How can a helical binder cover a run of greasy side chains without stranding the polar groups among them? That is the problem at this site on the mitochondrial thiosulfate sulfurtransferase of swallowtail butterflies (Papilionidae). Every structure and binding effect described here is computed, not measured.

Target: MSLRFFTRMILPNTINKLQMLNISAYNLNKTLPSLRTSSLNLPINTNQSRRLYSEDAKLQEMIVDCEYVKNATSNKNILIVDVREPDEVKEHGKIPNSINIPLGNVTTALNSLSEKEFEQMYGQKKPSEDNEIIFYCMIGKRSGMAQQNALSVGYKNAKNYVGSWTDWTSKIQ

Starting binder, a 70-residue pair of helices and the first incumbent: SREEKIEDLEILIDLLRQAARKLRRYYRQLRELRRQGYSEEVIRAVRRMIREVRDFYREVMRLFIMLARM

Co-folded model of the target and the binder:
């Protein structure tokens, strides 16, 4: 097996398998009773299994590819967020017009900062809950978690660029 | 190139870290669900996820060893 075959065929398929596990995990966690609330002894015949299948389809609709992100770089109504650590951005570069919000700061940035504080810190207007946000990282893992965090605080149009910087650099010259 | 191989190895390491963190979370969740007395169907759903993530972890480890030898 050549290195080129591994990089072009094996690795992307492996990353996609993790993405599918993340989607299944997200759906399972949404349908499980909250372990920190007093929700006990739920009937086995709830609609939870039907919701799991429905949520998988919805999450697939909120995954974007390189072409979508490329077009989004010129759209002022779409915020592109790089959730990598700052030294990764400095070392590797970034998608044009993206801002850097490390994963651990995403919830605070979206839920706790005022519009003025957000703009001062990141150089772009804080998105409203109706605005589209595209998260990316190196390969799509951290950005999937960032997407979930944004959804949890009301950003219903949060999307994940799976493949992320790795995919971008392989396709954009 | 050597640089492409190193980057691929780093990506595989990150995938292993993600899978390991998921396994820790699911095992903790499984213990809590059992303690609270949830149905076997709910327990089985979490066990299925654990098996899938564990199998993924093992596959990525195999790929890492294979790539490191190239």
């Amino acid at each position: 097996m050549s290195l080129r075959f591994f990089t072009r065929m094996i690795l992307p398929n492996t990353i996609n398998k993790l993405q599918m596990l993340n989607i299944s995990a997200y759906n399972l966690n949404k349908t499980l009773p909250s372990l920190r609330t007093s929700s006990l002894n739920l009937p086995i015949n709830t609609n939870q299994s039907r919701r799991l299948y429905s949520e998988d389809a919805k999450l697939q609709e909120m995954i974007v590819d390189c072409e979508y992100v490329k077009n989004a770089t010129s759209n002022k109504n779409i915020l592109i967020v790089d959730v990598r650590e700052p030294d990764e951005v400095k070392e590797h570069g970034k998608i044009p017009n993206s801002i850097n919000i490390p994963l651990g700061n995403v919830t605070t940035a979206l839920n706790s900062l005022s519009e003025k504080e957000f703009e001062q810190m990141y150089g772009q207007k804080k998105p409203s809950e109706d605005n589209e946000i595209i998260f990316y990282c190196m390969i799509g893992k951290r950005s999937g978690m960032a997407q979930q965090n944004a959804l949890s605080v009301g950003y219903k149009n949060a999307k994940n660029y799976v493949g992320s910087w790795t995919d971008w650099t392989s396709k954009i010259q | 190139s050597r640089e492409e191989k190193i980057e691929d190895l780093e990506i595989l390491i990150d995938l292993l870290r993600q899978a390991a963190r998921k396994l820790r979370r699911y095992y903790r969740q499984l213990r809590e669900l059992r303690r609270q007395g949830y149905s076997e169907e709910v327990i089985r759903a979490v066990r299925r996820m654990i098996r899938e993530v564990r199998d993924f972890y093992r596959e990525v480890m195999r790929l890492f060893i294979m790539l490191a030898r190239m």

## Positions 39 and 41

What does Ser39Pro/Glu41Ser do in the binder's loop and the start of its second helix, where neither residue steadily touches the target? Predicted affinity is essentially unchanged, so the incumbent stays. The pose shifts, but both positions remain outside the interface.

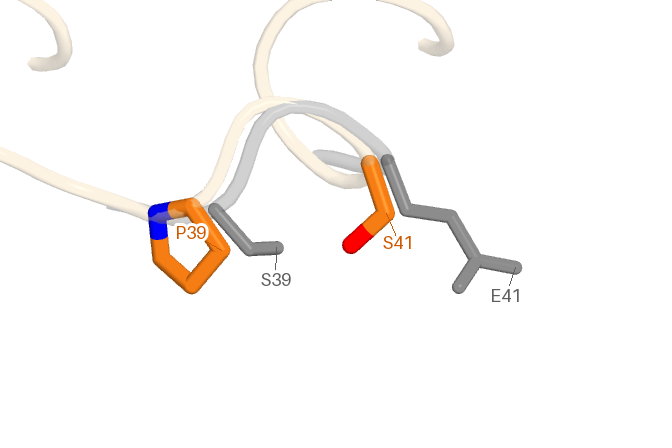
Ser39Pro/Glu41Ser, old binder overlaid on the new pose, with old side chains gray, new ones orange and no target residue (blue elsewhere) in range. In every panel, a dashed line is a polar contact in that particular model; only those that persist from model to model count as bonds in the text.

## Position 63

Can Leu63Ile replace the second-helix leucine that rests on target Phe6, Ile10 and Thr14? The design ranks far lower, and no reliable pose emerges. Isoleucine branches next to the backbone, which may suit this helix and patch poorly.

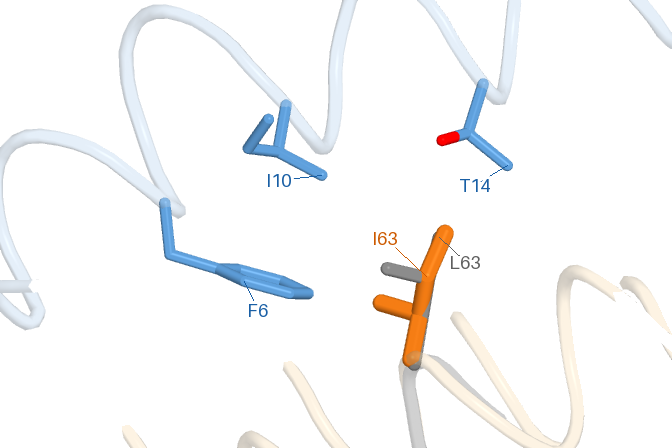
Leu63Ile on the earlier pose, with target Phe6, Ile10 and Thr14.

## Position 25

What follows from Arg25Gly, which removes a first-helix side chain with no lasting target contact? It is predicted to strengthen binding greatly and becomes the incumbent. Gly25 makes no contact either, but the binder resettles: its Ile13 and Arg17 reach target Ile63, and its Leu15 meets target Ile15, while its Val46 leaves target Leu32. The benefit seems indirect, perhaps from lost bulk or charge.

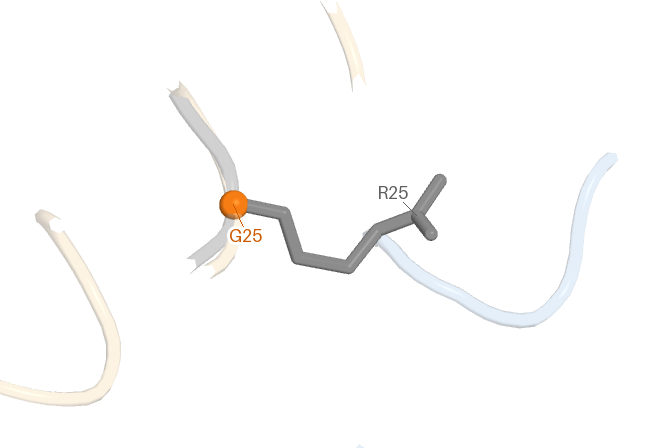
Arg25Gly, old binder overlaid on the new pose, with no target residue in range.

## Position 15

How does Leu15Met fare where the first helix leans on target Ile15? It ranks lower. Methionine touches target Thr14 as well as Ile15, but the pose moves, and binder Ile13 and Arg17 lose target Ile63. The longer chain may gain locally at a cost farther along the interface.

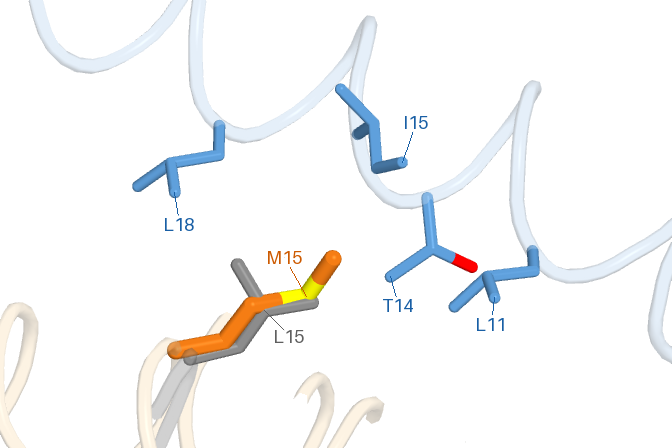
Leu15Met with target Leu11, Thr14, Ile15 and Leu18.

## Glycine at 54

What does Arg54Gly do to the second helix, whose arginine lies against target Gln148 and hydrogen-bonds to it? Predicted affinity is much lower. Glycine offers no contact, the pose shifts, and binder Leu23 also loses Gln148. Either the arginine's length or its polar tip could matter.

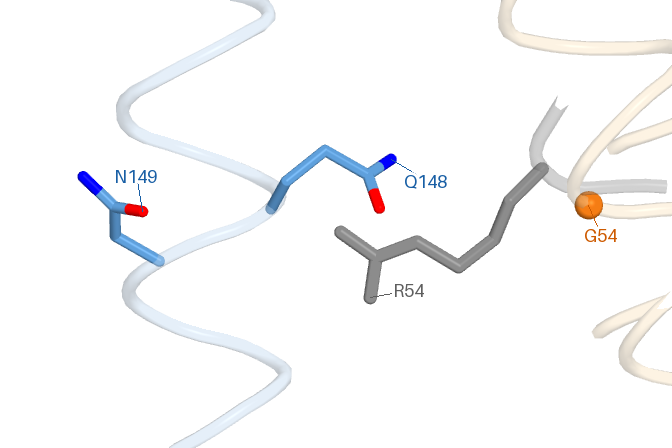
Arg54Gly with target Gln148 and Asn149.

## Leucine at 54

Can Arg54Leu put a hydrophobic side chain in place of that same link to target Gln148? This too is predicted to weaken binding sharply. Leucine holds no contact and, as with glycine, binder Ile13 loses target Ile63 and Val162. Together, the substitutions suggest that the position needs reach and a hydrogen-bond donor.

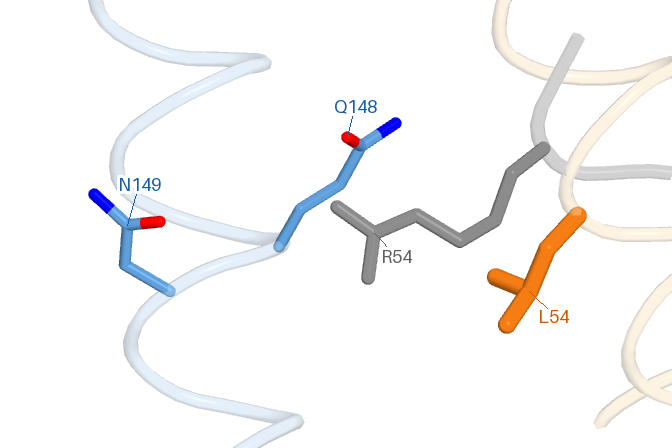
Arg54Leu with target Gln148 and Asn149.

## Alanine at 56

What happens when Phe56Ala removes the second-helix ring spanning target Thr14, Lys17, Leu18 and Leu21? The design ranks far lower, with its placement left uncertain. A methyl group probably cannot cover this broad, largely nonpolar surface.

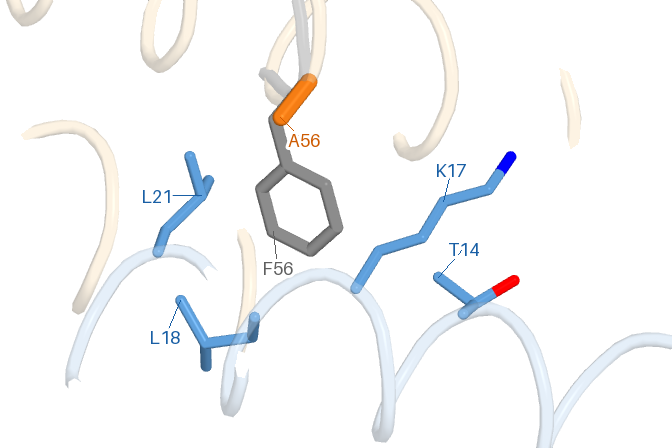
Phe56Ala on the earlier pose, with target Thr14, Lys17, Leu18 and Leu21.

## Position 32

Does Glu32His matter at a first-helix position with no stable hold on the target? Predicted affinity is far lower. Histidine makes no contact either, yet the pose changes and binder Ile13, Leu16 and Arg17 all leave target Ile63. The local contacts do not explain why.

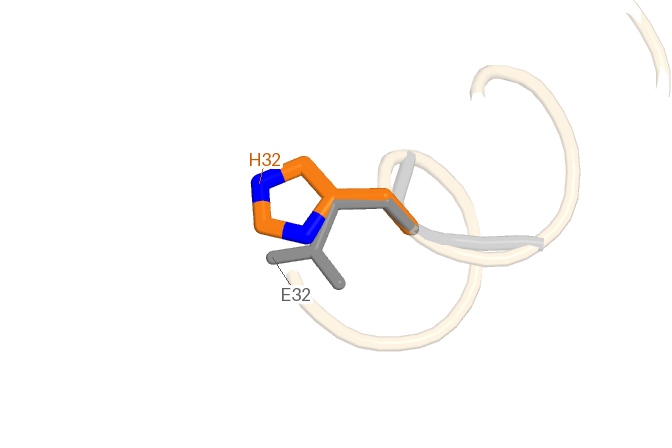
Glu32His, old binder overlaid on the new pose, with no target residue in range.

## Positions 22 and 49

What about Lys22Met/Met49Ala? Binder Lys22 touches target Leu18 and hydrogen-bonds to Asn22, while binder Met49, on the other helix, covers target Ser24, Ala25 and Leu28. The pair is predicted to strengthen binding and is carried forward. Met22 lies against target Leu21 and Leu40, Ala49 only grazes target Leu28, and binder Leu15 adds target Thr14 and Leu18. Methionine plausibly suits its leucine neighbors, but neither substitution can be credited alone.

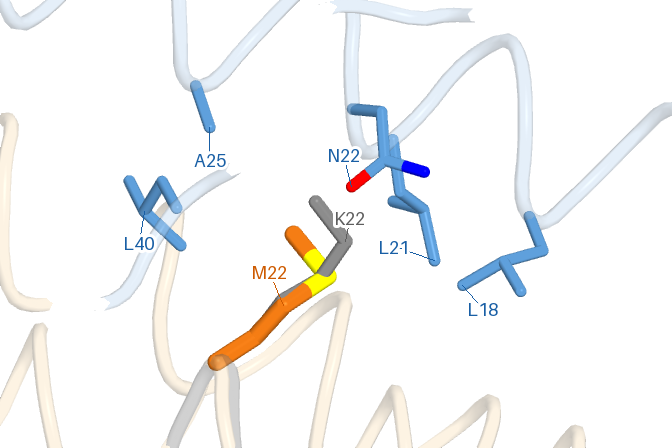
Lys22Met, from Lys22Met/Met49Ala, with target Leu18, Leu21, Asn22, Ala25 and Leu40.

## Position 58

How does Arg58Asn affect a second-helix residue resting on target Met145? The design ranks higher and becomes the incumbent. Asn58 hydrogen-bonds to target Gln148, and binder Arg54 gains a hydrogen bond to target Asn149, although binder Glu4 loses target Thr7. The short amide probably fits this polar cluster better.

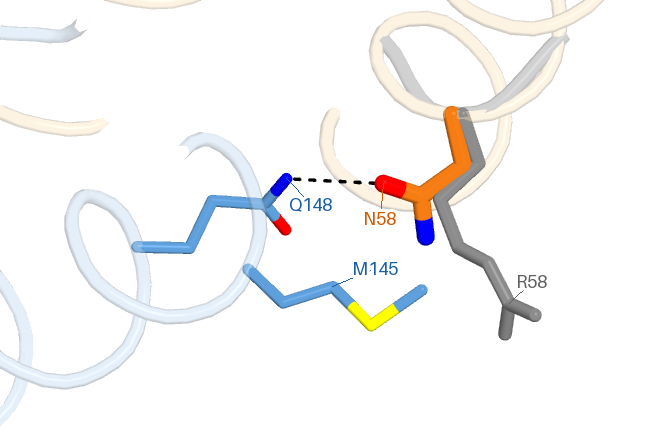
Arg58Asn with target Met145 and Gln148.

## Methionine at 56

Can Phe56Met stand in for the ring over target Thr14, Lys17, Leu18 and Leu21? It ranks about level, and phenylalanine stays. Methionine keeps only Lys17 and Leu21. Given the alanine result, hydrophobic bulk appears to matter more than aromaticity.

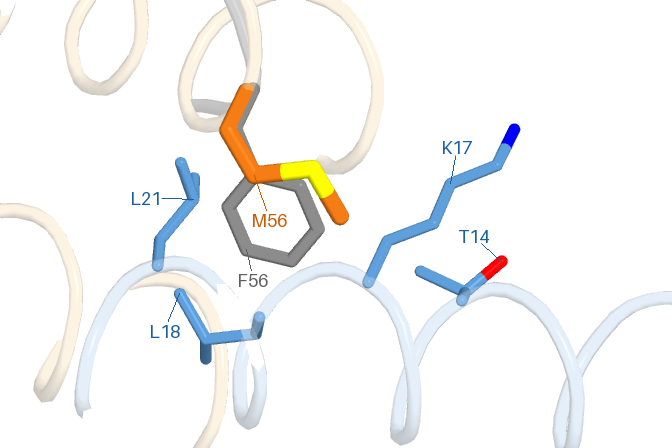
Phe56Met with target Thr14, Lys17, Leu18 and Leu21.

## Glutamate at 12

What does Leu12Glu do where the first helix meets target Phe6 and Leu11? Predicted affinity hardly moves, and the substitution is not kept. Glutamate retains Phe6 but loses Leu11. Its charged end may stay in water, though new contacts from binder Arg17 to target Leu59 and Met62 could also compensate.

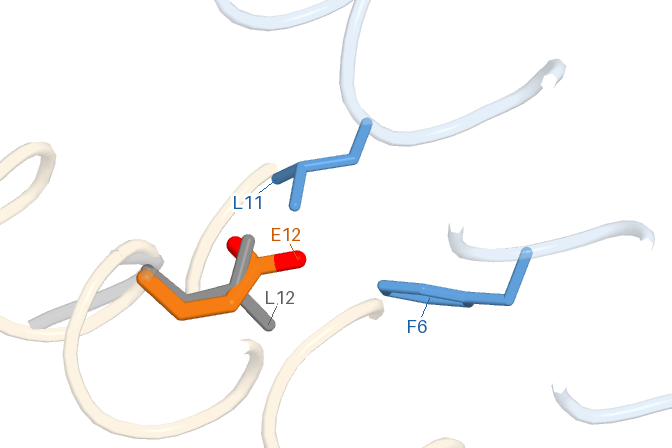
Leu12Glu with target Phe6 and Leu11.

## Tyrosine at 12

And Leu12Tyr, at the same contact with target Phe6 and Leu11? The ranking is again similar, so leucine remains. Tyrosine touches both residues. With acid and ring alike tolerated, this position seems undemanding.

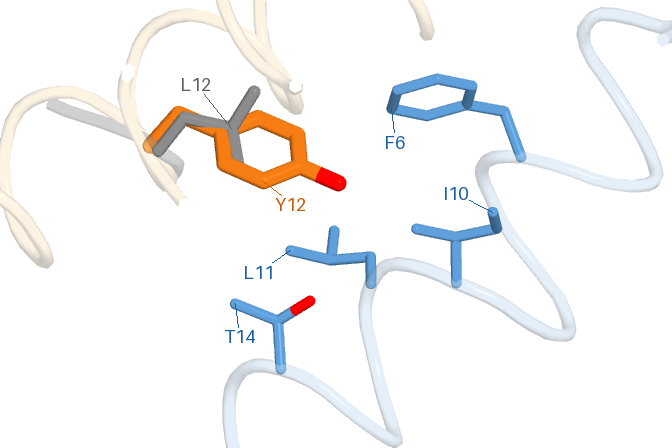
Leu12Tyr with target Phe6, Ile10, Leu11 and Thr14.

## Positions 52 and 63

What comes of Glu52Leu/Leu63Trp in the second helix, where Glu52 brushes target Leu21 and Leu63 covers target Phe6, Ile10 and Thr14? Predicted affinity is comparable, and the incumbent stands. Leu52 remains marginal, while Trp63 keeps Phe6 and Ile10 and trades Thr14 for target Met1. Isoleucine's problem therefore looks like one of shape, although tryptophan is seen only in this pairing.

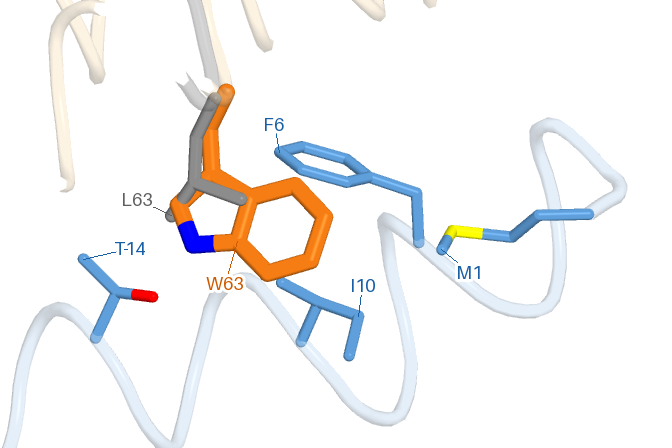
Leu63Trp, from Glu52Leu/Leu63Trp, with target Met1, Phe6, Ile10 and Thr14.

## Positions 18 and 20

How does Gln18Met/Ala20Glu fare in the first helix, where Gln18 touches target Leu18 and Ala20 touches target Met62? It ranks far lower. Met18 keeps Leu18, but Glu20 finds no partner, and in the shifted pose binder Ile13 and Leu16 lose target Ile63. A larger, charged residue may fit poorly against Met62, but the two effects cannot be separated.

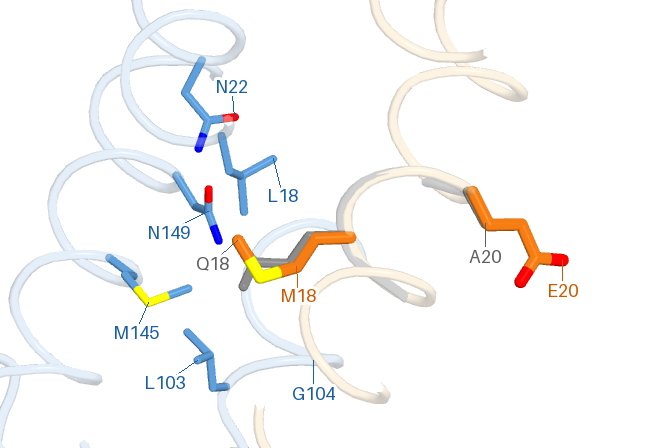
Gln18Met/Ala20Glu, old binder overlaid on the new pose, with target Leu18, Asn22, Leu103, Gly104, Met145 and Asn149.

## What the target wants

The best design carries Lys22Met/Arg25Gly/Met49Ala/Arg58Asn. It ranks far above the start, and its interface is predicted with confidence.

Its sequence: SREEKIEDLEILIDLLRQAARMLRGYYRQLRELRRQGYSEEVIRAVRRAIREVRDFYNEVMRLFIMLARM

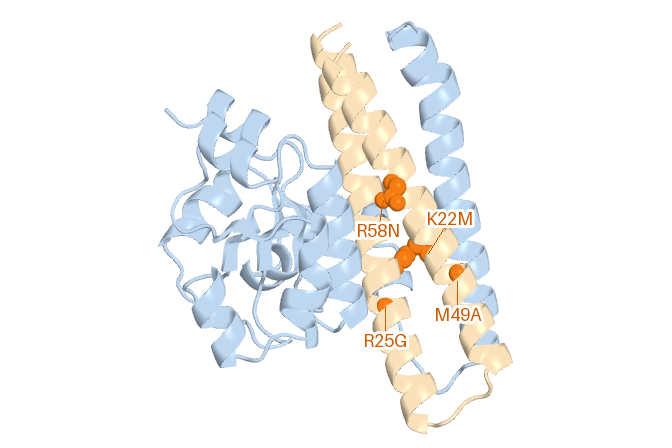
The final complex, target pale blue and binder pale orange, with substituted side chains as orange spheres.

The predictions favor hydrophobic cover along the target's helical stretch from Phe6 to Leu21: leucine at binder position 15, phenylalanine or methionine at 56, leucine at 63, and Met22 paired with Ala49. Around target Gln148 and Asn149, they favor hydrogen bonding from binder Arg54 and Asn58. They also favor Gly25 and a pose that keeps binder Ile13, Leu16 and Arg17 against target Ile63, a patch disrupted in many lower-ranked designs.

Binder position 12 appears permissive. The substitutions to avoid are isoleucine at 63, alanine at 56, glycine or leucine at 54, methionine at 15, the Met18/Glu20 pair, and histidine at 32, even though that position lies outside the interface.